Target, a type II toxin-antitoxin system RelE/ParE family toxin from Lactobacillales: MTSNEEKNLTFLYPPAFDKEWKKCGLTQSDKEEMESLLSHFNQQENHIGRPYLGDTIQKTGGAIKLRFSPESSKKGKSGSYRIIYFIALENTYAFLDVYPKSAKESLTDRDKKEIKQFITDFKKITKKGAN

Starting design, a 93-residue minibinder: DDEIKKVLPKIFKVLQDDRVLRKFMRIYKEGVEEGLSDEEVVRRVLEYVKRSGASDEVVEVFEIILNNKQKRKIFLPILRFFKRRRERREEEE

Folding the sequences together gives this model.
Amino acid sequence: MTSNEEKNLTFLYPPAFDKEWKKCGLTQSDKEEMESLLSHFNQQENHIGRPYLGDTIQKTGGAIKLRFSPESSKKGKSGSYRIIYFIALENTYAFLDVYPKSAKESLTDRDKKEIKQFITDFKKITKKGAN
Amino acid sequence: DDEIKKVLPKIFKVLQDDRVLRKFMRIYKEGVEEGLSDEEVVRRVLEYVKRSGASDEVVEVFEIILNNKQKRKIFLPILRFFKRRRERREEEE
């Protein structure tokens, strides 16, 4: 890691995410590609509408769904993935889940409930205005 | 905020060890049932970590958490979420 002079993103990977990443056949090179996409988007001067890459998922307390198609998986146009993350702190992204498009249309209500509970607890504790 | 940002990656890394995760969750659950503060729970975890011969990096993470109330409060929800997600994945297999 270089000096703190750059406003680089910090990426947080829980064990469950890394296991799913591996199960999807995704590599470290693919993960670096994803990080690059998020970093480039974040560094652009697109500030309209609180810019982040992906779509907010309702009933999760702020989780975002990113559609990801790494170069390594374009061998038949069927290697598209969904990545679930949230913005934990300024410039800190925490990843929650990854799955291939073909395996799951969307998060289940149970998934959304678990994610909502976590994000809500996390935000209460960090108290954005009181820290 | 910057201190939390530096500690979060270390917390996530420590929780990747399944045996450590399960033991922390046990201590946490017992502590909540006994009415222990977050500080007391983290202190018990630190004692376990030291006794079990954990690496200096792991011990350092818990010492940092012990010395900061906000870090103690954020650690436990992270621990709970990772355990729940891990259990959920095992059920689906």
């Amino acid at each position: 890691m270089t000096s703190n002079e750059e406003k680089n993103l910090t990426f947080l990977y829980p064990p469950a995410f890394d296991k799913e990443w591996k199960k999807c056949g995704l590599t470290q090179s693919d993960k670096e590609e994803m990080e690059s996409l998020l970093s480039h988007f974040n560094q652009q001067e697109n500030h309209i509408g609180r810019p982040y890459l992906g779509d907010t998922i309702q009933k999760t307390g702020g989780a975002i769904k990113l559609r990801f198609s790494p170069e390594s998986s374009k061998k038949g146009k069927s290697g598209s993935y969904r990545i679930i993350y949230f913005i934990a702190l300024e410039n800190t992204y925490a990843f929650l889940d990854v799955y291939p498009k073909s395996a799951k249309e969307s998060l289940t209500d149970r998934d959304k409930k678990e994610i909502k509970q976590f994000i809500t607890d996390f935000k209460k504790i960090t108290k954005k205005g009181a820290n | 905020d910057d201190e939390i940002k530096k500690v979060l990656p270390k917390i996530f890394k420590v929780l990747q060890d399944d045996r450590v995760l399960r033991k922390f969750m046990r201590i946490y659950k017992e502590g909540v049932e006994e009415g222990l503060s977050d500080e007391e729970v983290v202190r018990r975890v630190l004692e376990y970590v030291k006794r079990s011969g954990a690496s200096d990096e792991v011990v350092e993470v818990f010492e940092i958490i012990l010395n900061n109330k906000q870090k103690r409060k954020i650690f436990l929800p992270i621990l709970r979420f990772f355990k729940r997600r891990r259990e959920r994945r095992e059920e689906e297999e």

The binder's first and fifth helices lay against a site built from the target's strand residues Leu12, Leu89 and Leu96, the loop at Pro14 and the helical face bearing Phe118, Phe122 and Ile125. Beside this nonpolar surface ran a charged stretch that included Glu20, Asp97, Arg110, Asp111 and Glu114. All structures here were modeled, so every effect on binding is a prediction and not a measurement.

## Variant 1: positions 12 and 82

The binder received isoleucine in place of Phe12 and tyrosine in place of Phe82. Phe12 had rested on the target's Leu12 and Pro14, and Phe82 on its Pro14 and Pro15. Predicted affinity was lower, and the starting design remained the current lead. The variant could not be placed confidently on the target, and neither mutation could be blamed individually.

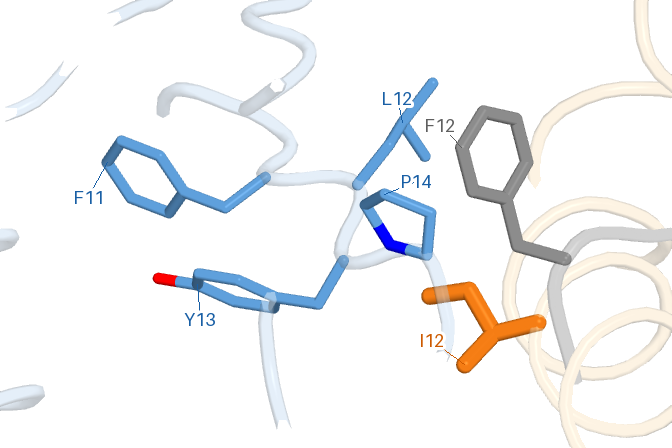
Isoleucine in place of Phe12, overlaid on the earlier pose near target Leu12 and Pro14, with the old side chain gray, the new one orange and target residues blue. These views use one predicted model apiece and draw its polar contacts as dashes; the description keeps to bonds found in a majority of the models.

## Variant 2: position 88

Asparagine in place of Arg88 removed a binder side chain that formed salt bridges with the target's Asp111 and Glu114 while lying against the like-charged Arg110. The mutation was predicted to be deleterious. No reliable pose emerged, but a short, neutral amide probably could not replace those salt bridges.

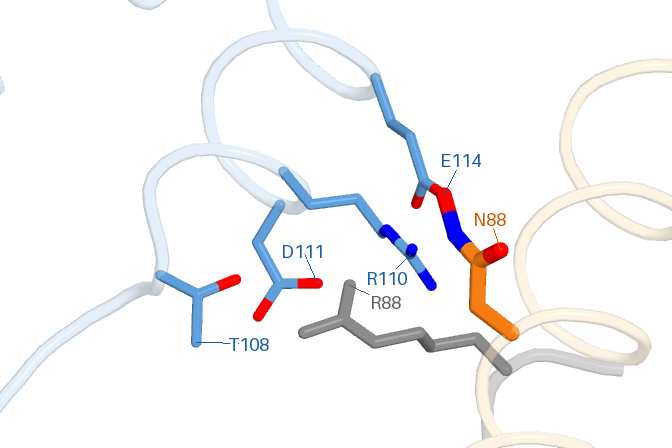
Asparagine in place of Arg88, near target Arg110, Asp111 and Glu114.

## Variant 3: positions 70 and 81

This variant put leucine in place of Gln70 and glutamine in place of Phe81, both in the binder's fifth helix. Gln70 had only grazed the target's Ile125 and Thr126, whereas Phe81 sat on its Leu96 and Phe118. Predicted affinity fell, and the binding mode was uncertain. Losing a ring from a nonpolar patch was a plausible cause, though the mutations were not separated.

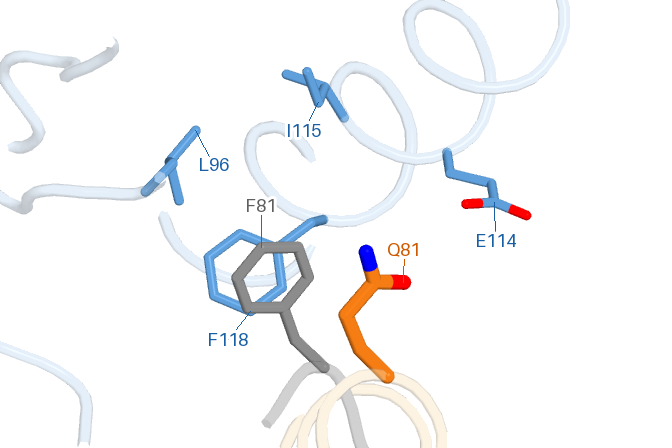
Glutamine in place of Phe81, near target Leu96 and Phe118.

## Variant 4: position 89

Leucine went in place of the binder's Arg89, which had paired with the target's Glu20 and Asp97 but also approached its Lys104. Predicted affinity was much higher, and this became the current lead. The leucine lay against target Ala16, Lys19 and Glu20. Relief of repulsion from Lys104, together with a nonpolar side chain that favors a helix, may have outweighed the lost salt bridges.

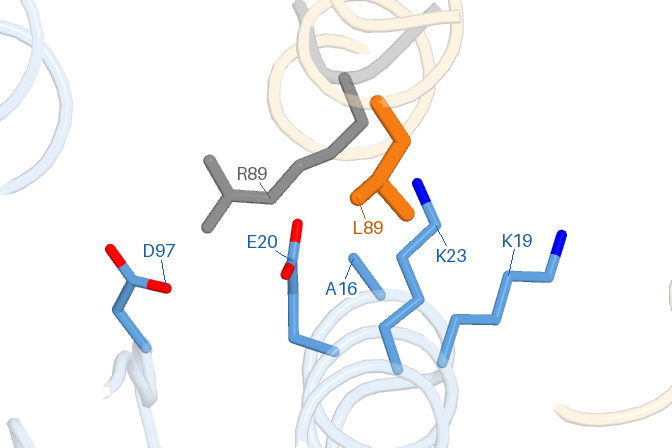
Leucine in place of Arg89, near target Ala16, Lys19, Glu20 and Asp97.

## Variant 5: position 82

With glutamine in place of Phe82, the binder gave up the ring that met the target's Pro14 and Pro15. This was predicted to be strongly deleterious. Glutamine kept Pro15 and hydrogen-bonded to the backbone of target Ala16, but left Pro14, and other contacts lapsed, including that of binder Ile74 with target Phe122. Aromatic rings stack well on proline, and the hydrogen bond was apparently a poor substitute.

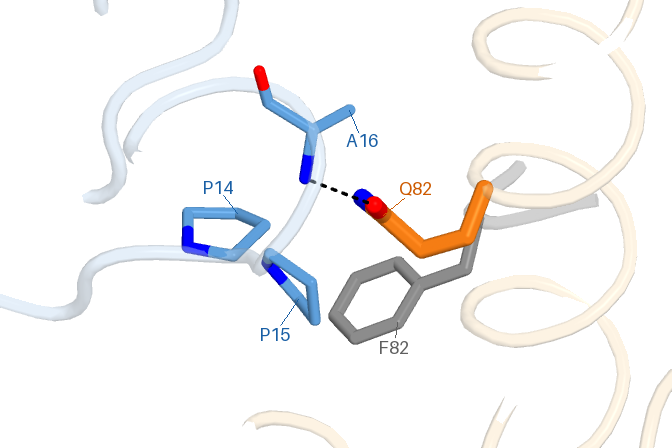
Glutamine in place of Phe82, near target Pro14, Pro15 and Ala16.

## Variant 6: positions 21 and 91

The binder took proline in place of Leu21 and serine in place of Glu91. Leu21, in the second helix, had no consistent contact with the target, while Glu91 formed a salt bridge with target Arg110. Predicted affinity dropped sharply. The binder shifted, and neither new residue engaged the target steadily. Proline may have disturbed its helix, or the missing salt bridge may have mattered.

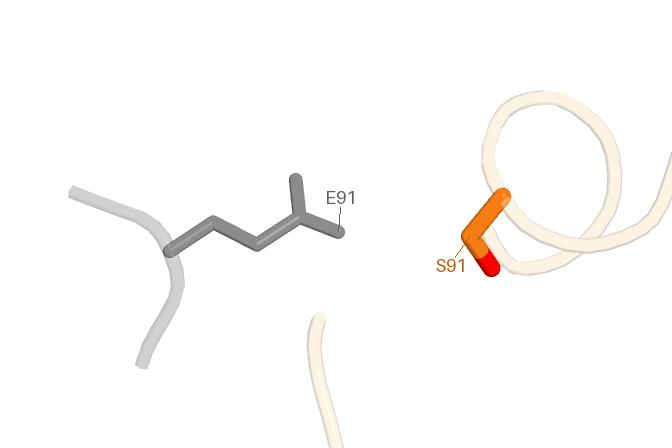
Serine in place of Glu91, with the old binder overlaid on the new pose and no target residue near enough to draw.

## Variant 7: position 77

Leucine was tried in place of Pro77, a fifth-helix binder residue touching the target's Asp121 and Ile125. The mutation was predicted to be beneficial and joined leucine 89 in the current lead. The new side chain kept those neighbors and also reached target Phe118 and Phe122, although binder Glu91 lost its salt bridge. Fuller coverage of the nonpolar face and removal of a proline from within a helix could both have helped.

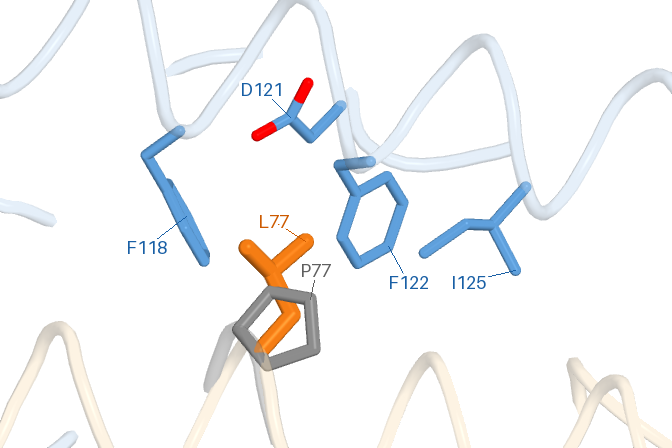
Leucine in place of Pro77, near target Phe118, Asp121, Phe122 and Ile125.

## Variant 8: position 8

Arginine in place of Leu8 changed a first-helix binder residue nestled among the target's Leu12, Leu89 and Phe122. The variant had far lower predicted affinity. Arginine left that cluster for target Thr126, and the binder's Pro9 and Phe12 lost contact with target Leu12 and Pro14, respectively. The hydrophobic cluster probably could not accommodate a charge.

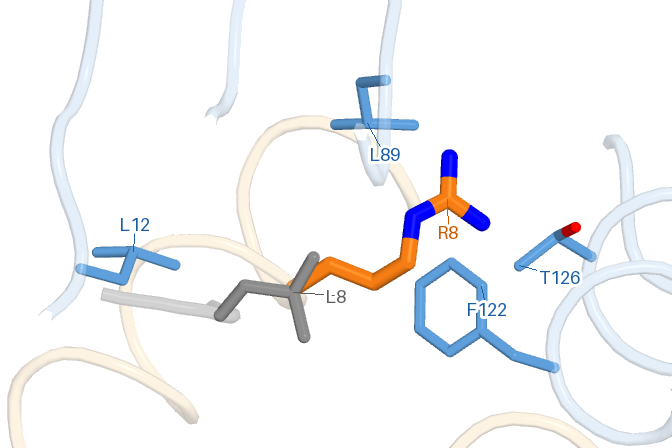
Arginine in place of Leu8, near target Leu12, Leu89, Phe122 and Thr126.

## Variant 9: position 84

Lysine stood in place of the binder's Arg84, which had only brushed the target's Glu114. The exchange was predicted to be neutral and was not kept. Lysine made the same marginal contact, suggesting that either positive side chain could serve.

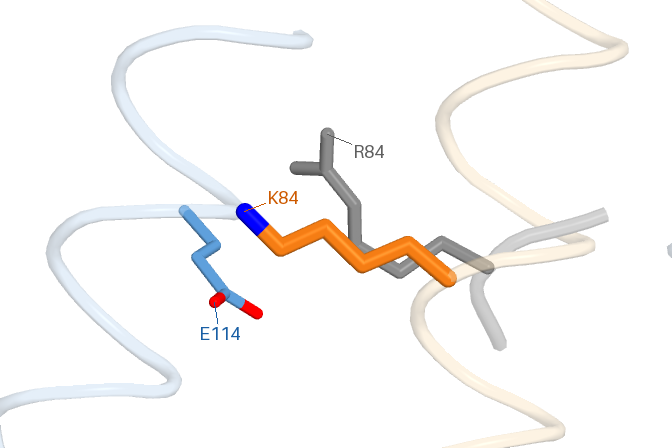
Lysine in place of Arg84, beside target Glu114.

## Variant 10: position 81

Tyrosine in place of Phe81 added a hydroxyl to a binder ring then touching the target's Leu96, Glu114, Ile115 and Phe118. Predicted affinity was essentially unchanged, and the current lead stood. Tyrosine retained Leu96 and Phe118, which seemed sufficient even though binder Arg85 lost its salt bridge to target Asp111.

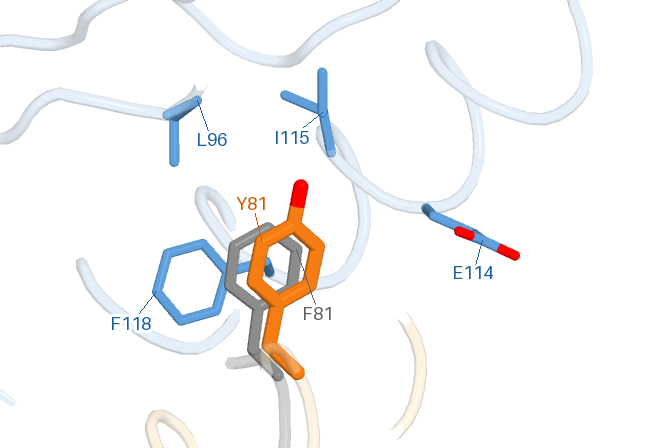
Tyrosine in place of Phe81, near target Leu96, Glu114, Ile115 and Phe118.

## Variant 11: positions 8 and 82

Here the binder had phenylalanine in place of Leu8 and tyrosine in place of Phe82. Leu8 had contacted the target's Leu12, Leu89 and Phe122, and Phe82 its Pro14 and Leu96. Together the mutations were predicted to be deleterious. Phe8 no longer touched target Leu12, nor did binder Pro9, while Tyr82 lay on target Pro14 and Pro15. The bulkier residue at 8 may have unseated the first helix, but Tyr82 had also appeared in variant 1 and could have contributed.

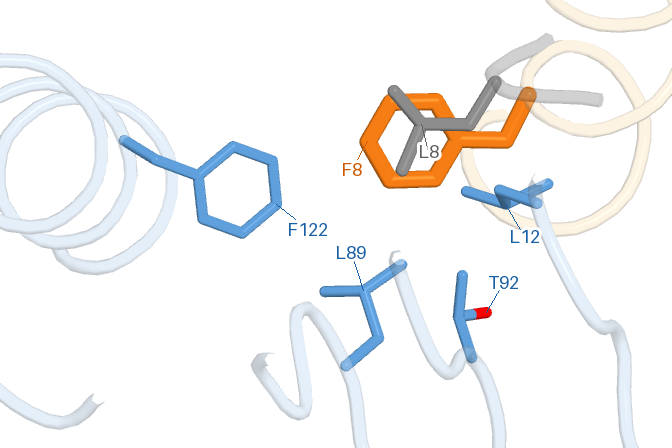
Phenylalanine in place of Leu8, near target Leu12, Leu89 and Phe122.

## Variant 12: positions 9 and 89

Valine was introduced in place of both Pro9 and Leu89 of the binder, which had rested on the target's Leu12 and Glu20, respectively. Predicted affinity rose, and both mutations entered the current lead alongside Leu77. Val9 only skimmed target Thr10 and Leu12, and Val89 scarcely met Glu20, so the contacts did not explain the gain. Removing another helical proline may have helped, but neither mutation was tested alone.

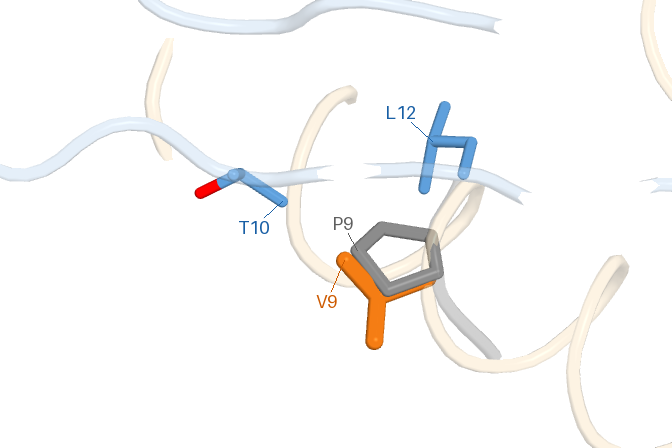
Valine in place of Pro9, near target Thr10 and Leu12.

## Variant 13: position 16

Alanine in place of Gln16 trimmed a binder side chain that hydrogen-bonded to the backbone of target Tyr13 and leaned on Pro15. The predicted effect was neutral, and glutamine was retained. Alanine made only faint contact with Pro15, so the hydrogen bond apparently contributed little.

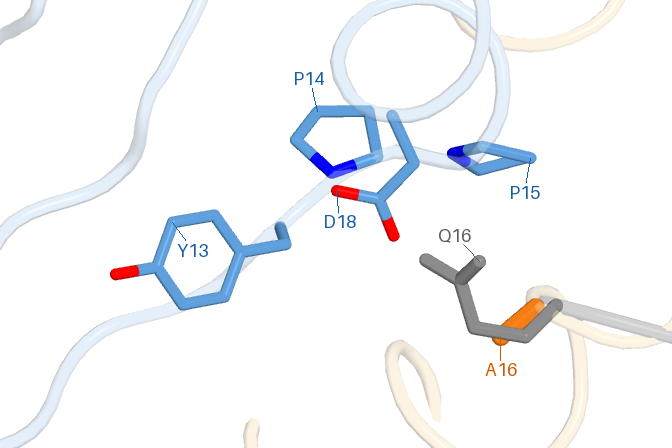
Alanine in place of Gln16, near target Tyr13 and Pro15.

## Variant 14: position 77

Valine in place of Leu77 shortened the binder's side chain against the target's Phe118, Asp121, Phe122 and Ile125. Predicted affinity stayed about level, and leucine remained in the current lead. Valine kept all but Phe122. The earlier gain here therefore probably owed more to reaching Phe118, or to removing proline, than to touching Phe122.

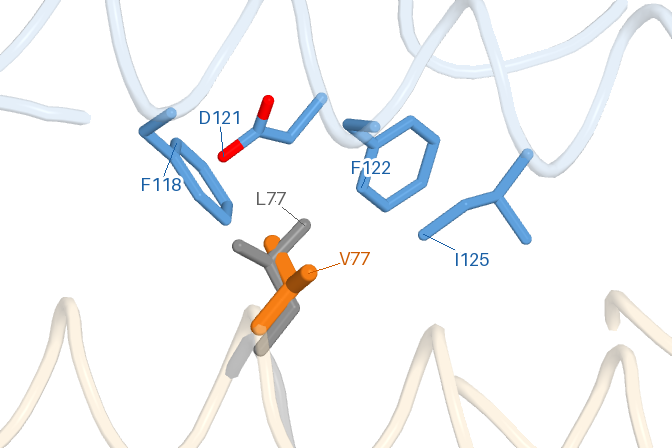
Valine in place of Leu77, near target Phe118, Asp121, Phe122 and Ile125.

## Variant 15: position 81

Tyrosine in place of Phe81 was revisited in the binder now carrying Val9 and Val89, where the ring met the target's Leu96 and Phe118. It was again predicted to be neutral and was not adopted. Tyrosine preserved both contacts, and binder Ile78 gained target Phe122, while binder Arg85 lost its salt bridges to target Asp111 and Glu114. Either ring appeared to suit this patch.

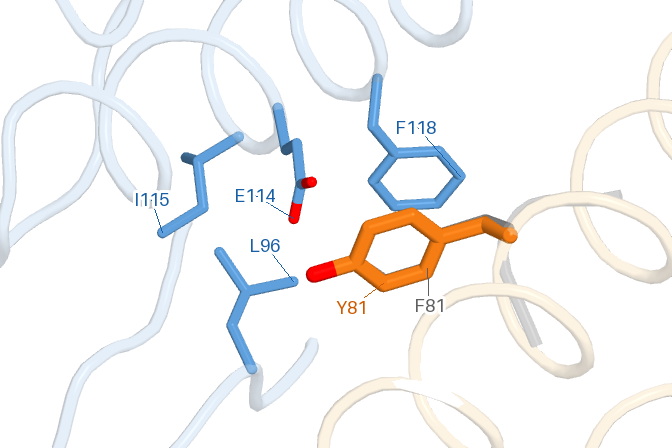
Tyrosine in place of Phe81, near target Leu96 and Phe118.

## Variant 16: positions 5 and 78

This binder carried valine in place of Lys5 and phenylalanine in place of Ile78, residues that had touched the target's Thr10 and Phe118, respectively. The pair lowered predicted affinity. Val5 added target Thr92 and Phe78 added Pro14 and Phe122, but binder Leu8 came away from target Leu89 and Phe122. The new ring may have crowded Leu8 out, although the change at 5 could not be excluded.

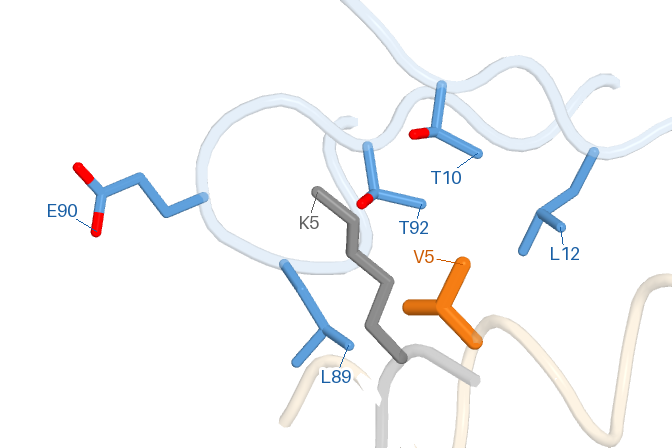
Valine in place of Lys5, near target Thr10 and Thr92.

## Variant 17: position 81

Isoleucine in place of Phe81 set a branched aliphatic group where the binder's ring had spanned the target's Leu96 and Phe118. This was predicted to be deleterious. Isoleucine touched only Phe118, binder Ile78 lost that residue, and binder Arg85 parted from target Asp111 and Glu114. Since tyrosine had been tolerated despite the same salt-bridge losses, the likelier cause was the missing ring and its reach to Leu96.

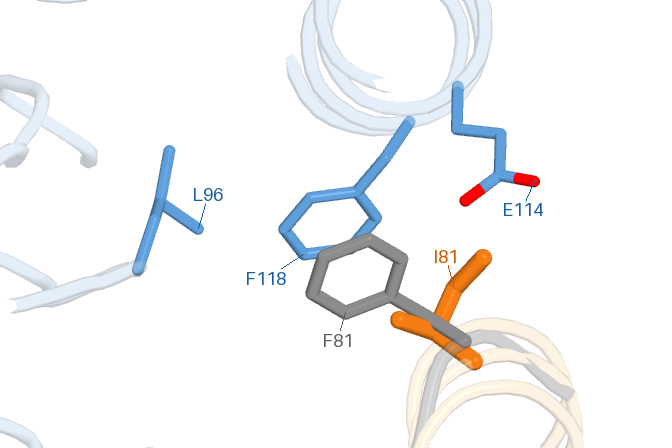
Isoleucine in place of Phe81, near target Leu96 and Phe118.

## The resulting design

The best design overall was variant 12, with valine in place of Pro9, leucine in place of Pro77 and valine in place of Arg89. Its interface was modeled confidently, and its predicted affinity was much higher than at the start.

Final sequence: DDEIKKVLVKIFKVLQDDRVLRKFMRIYKEGVEEGLSDEEVVRRVLEYVKRSGASDEVVEVFEIILNNKQKRKIFLLILRFFKRRRERVEEEE

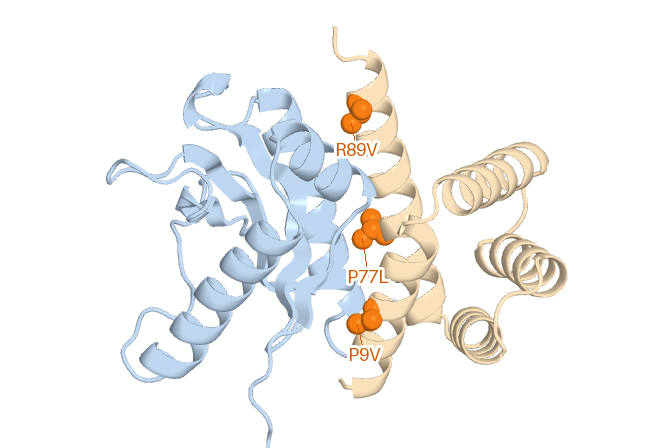
The whole final complex, with the target pale blue, the binder pale orange and side chains that differ from the start as orange spheres.

## What the predictions favored

The predictions favored a closely fitted hydrophobic core. On the binder, this meant leucine at 8 among target Leu12, Leu89 and Phe122; leucine or valine at 77 against target Phe118 and Ile125; phenylalanine or tyrosine at 81 across target Leu96 and Phe118; and phenylalanine at 82 on target Pro14 and Pro15. Binder Phe12, Ile74 and Ile78 completed this surface, though none was mutated alone.

At the charged edge, the models favored keeping binder Arg88 near target Asp111, beside the untested Arg85 and its salt bridges to target Asp97, Asp111 and Glu114. Binder position 89 did better with an aliphatic residue than with arginine, while 16 tolerated alanine and 84 tolerated lysine.

The predictions argued against a charge at binder position 8, loss of the ring at 81 or 82, and proline at 77. Paired mutations also cast doubt on extra bulk at 8 or 78, tyrosine at 82 and proline at 21. An added contact was no guarantee of higher predicted affinity, particularly when the existing nonpolar packing loosened.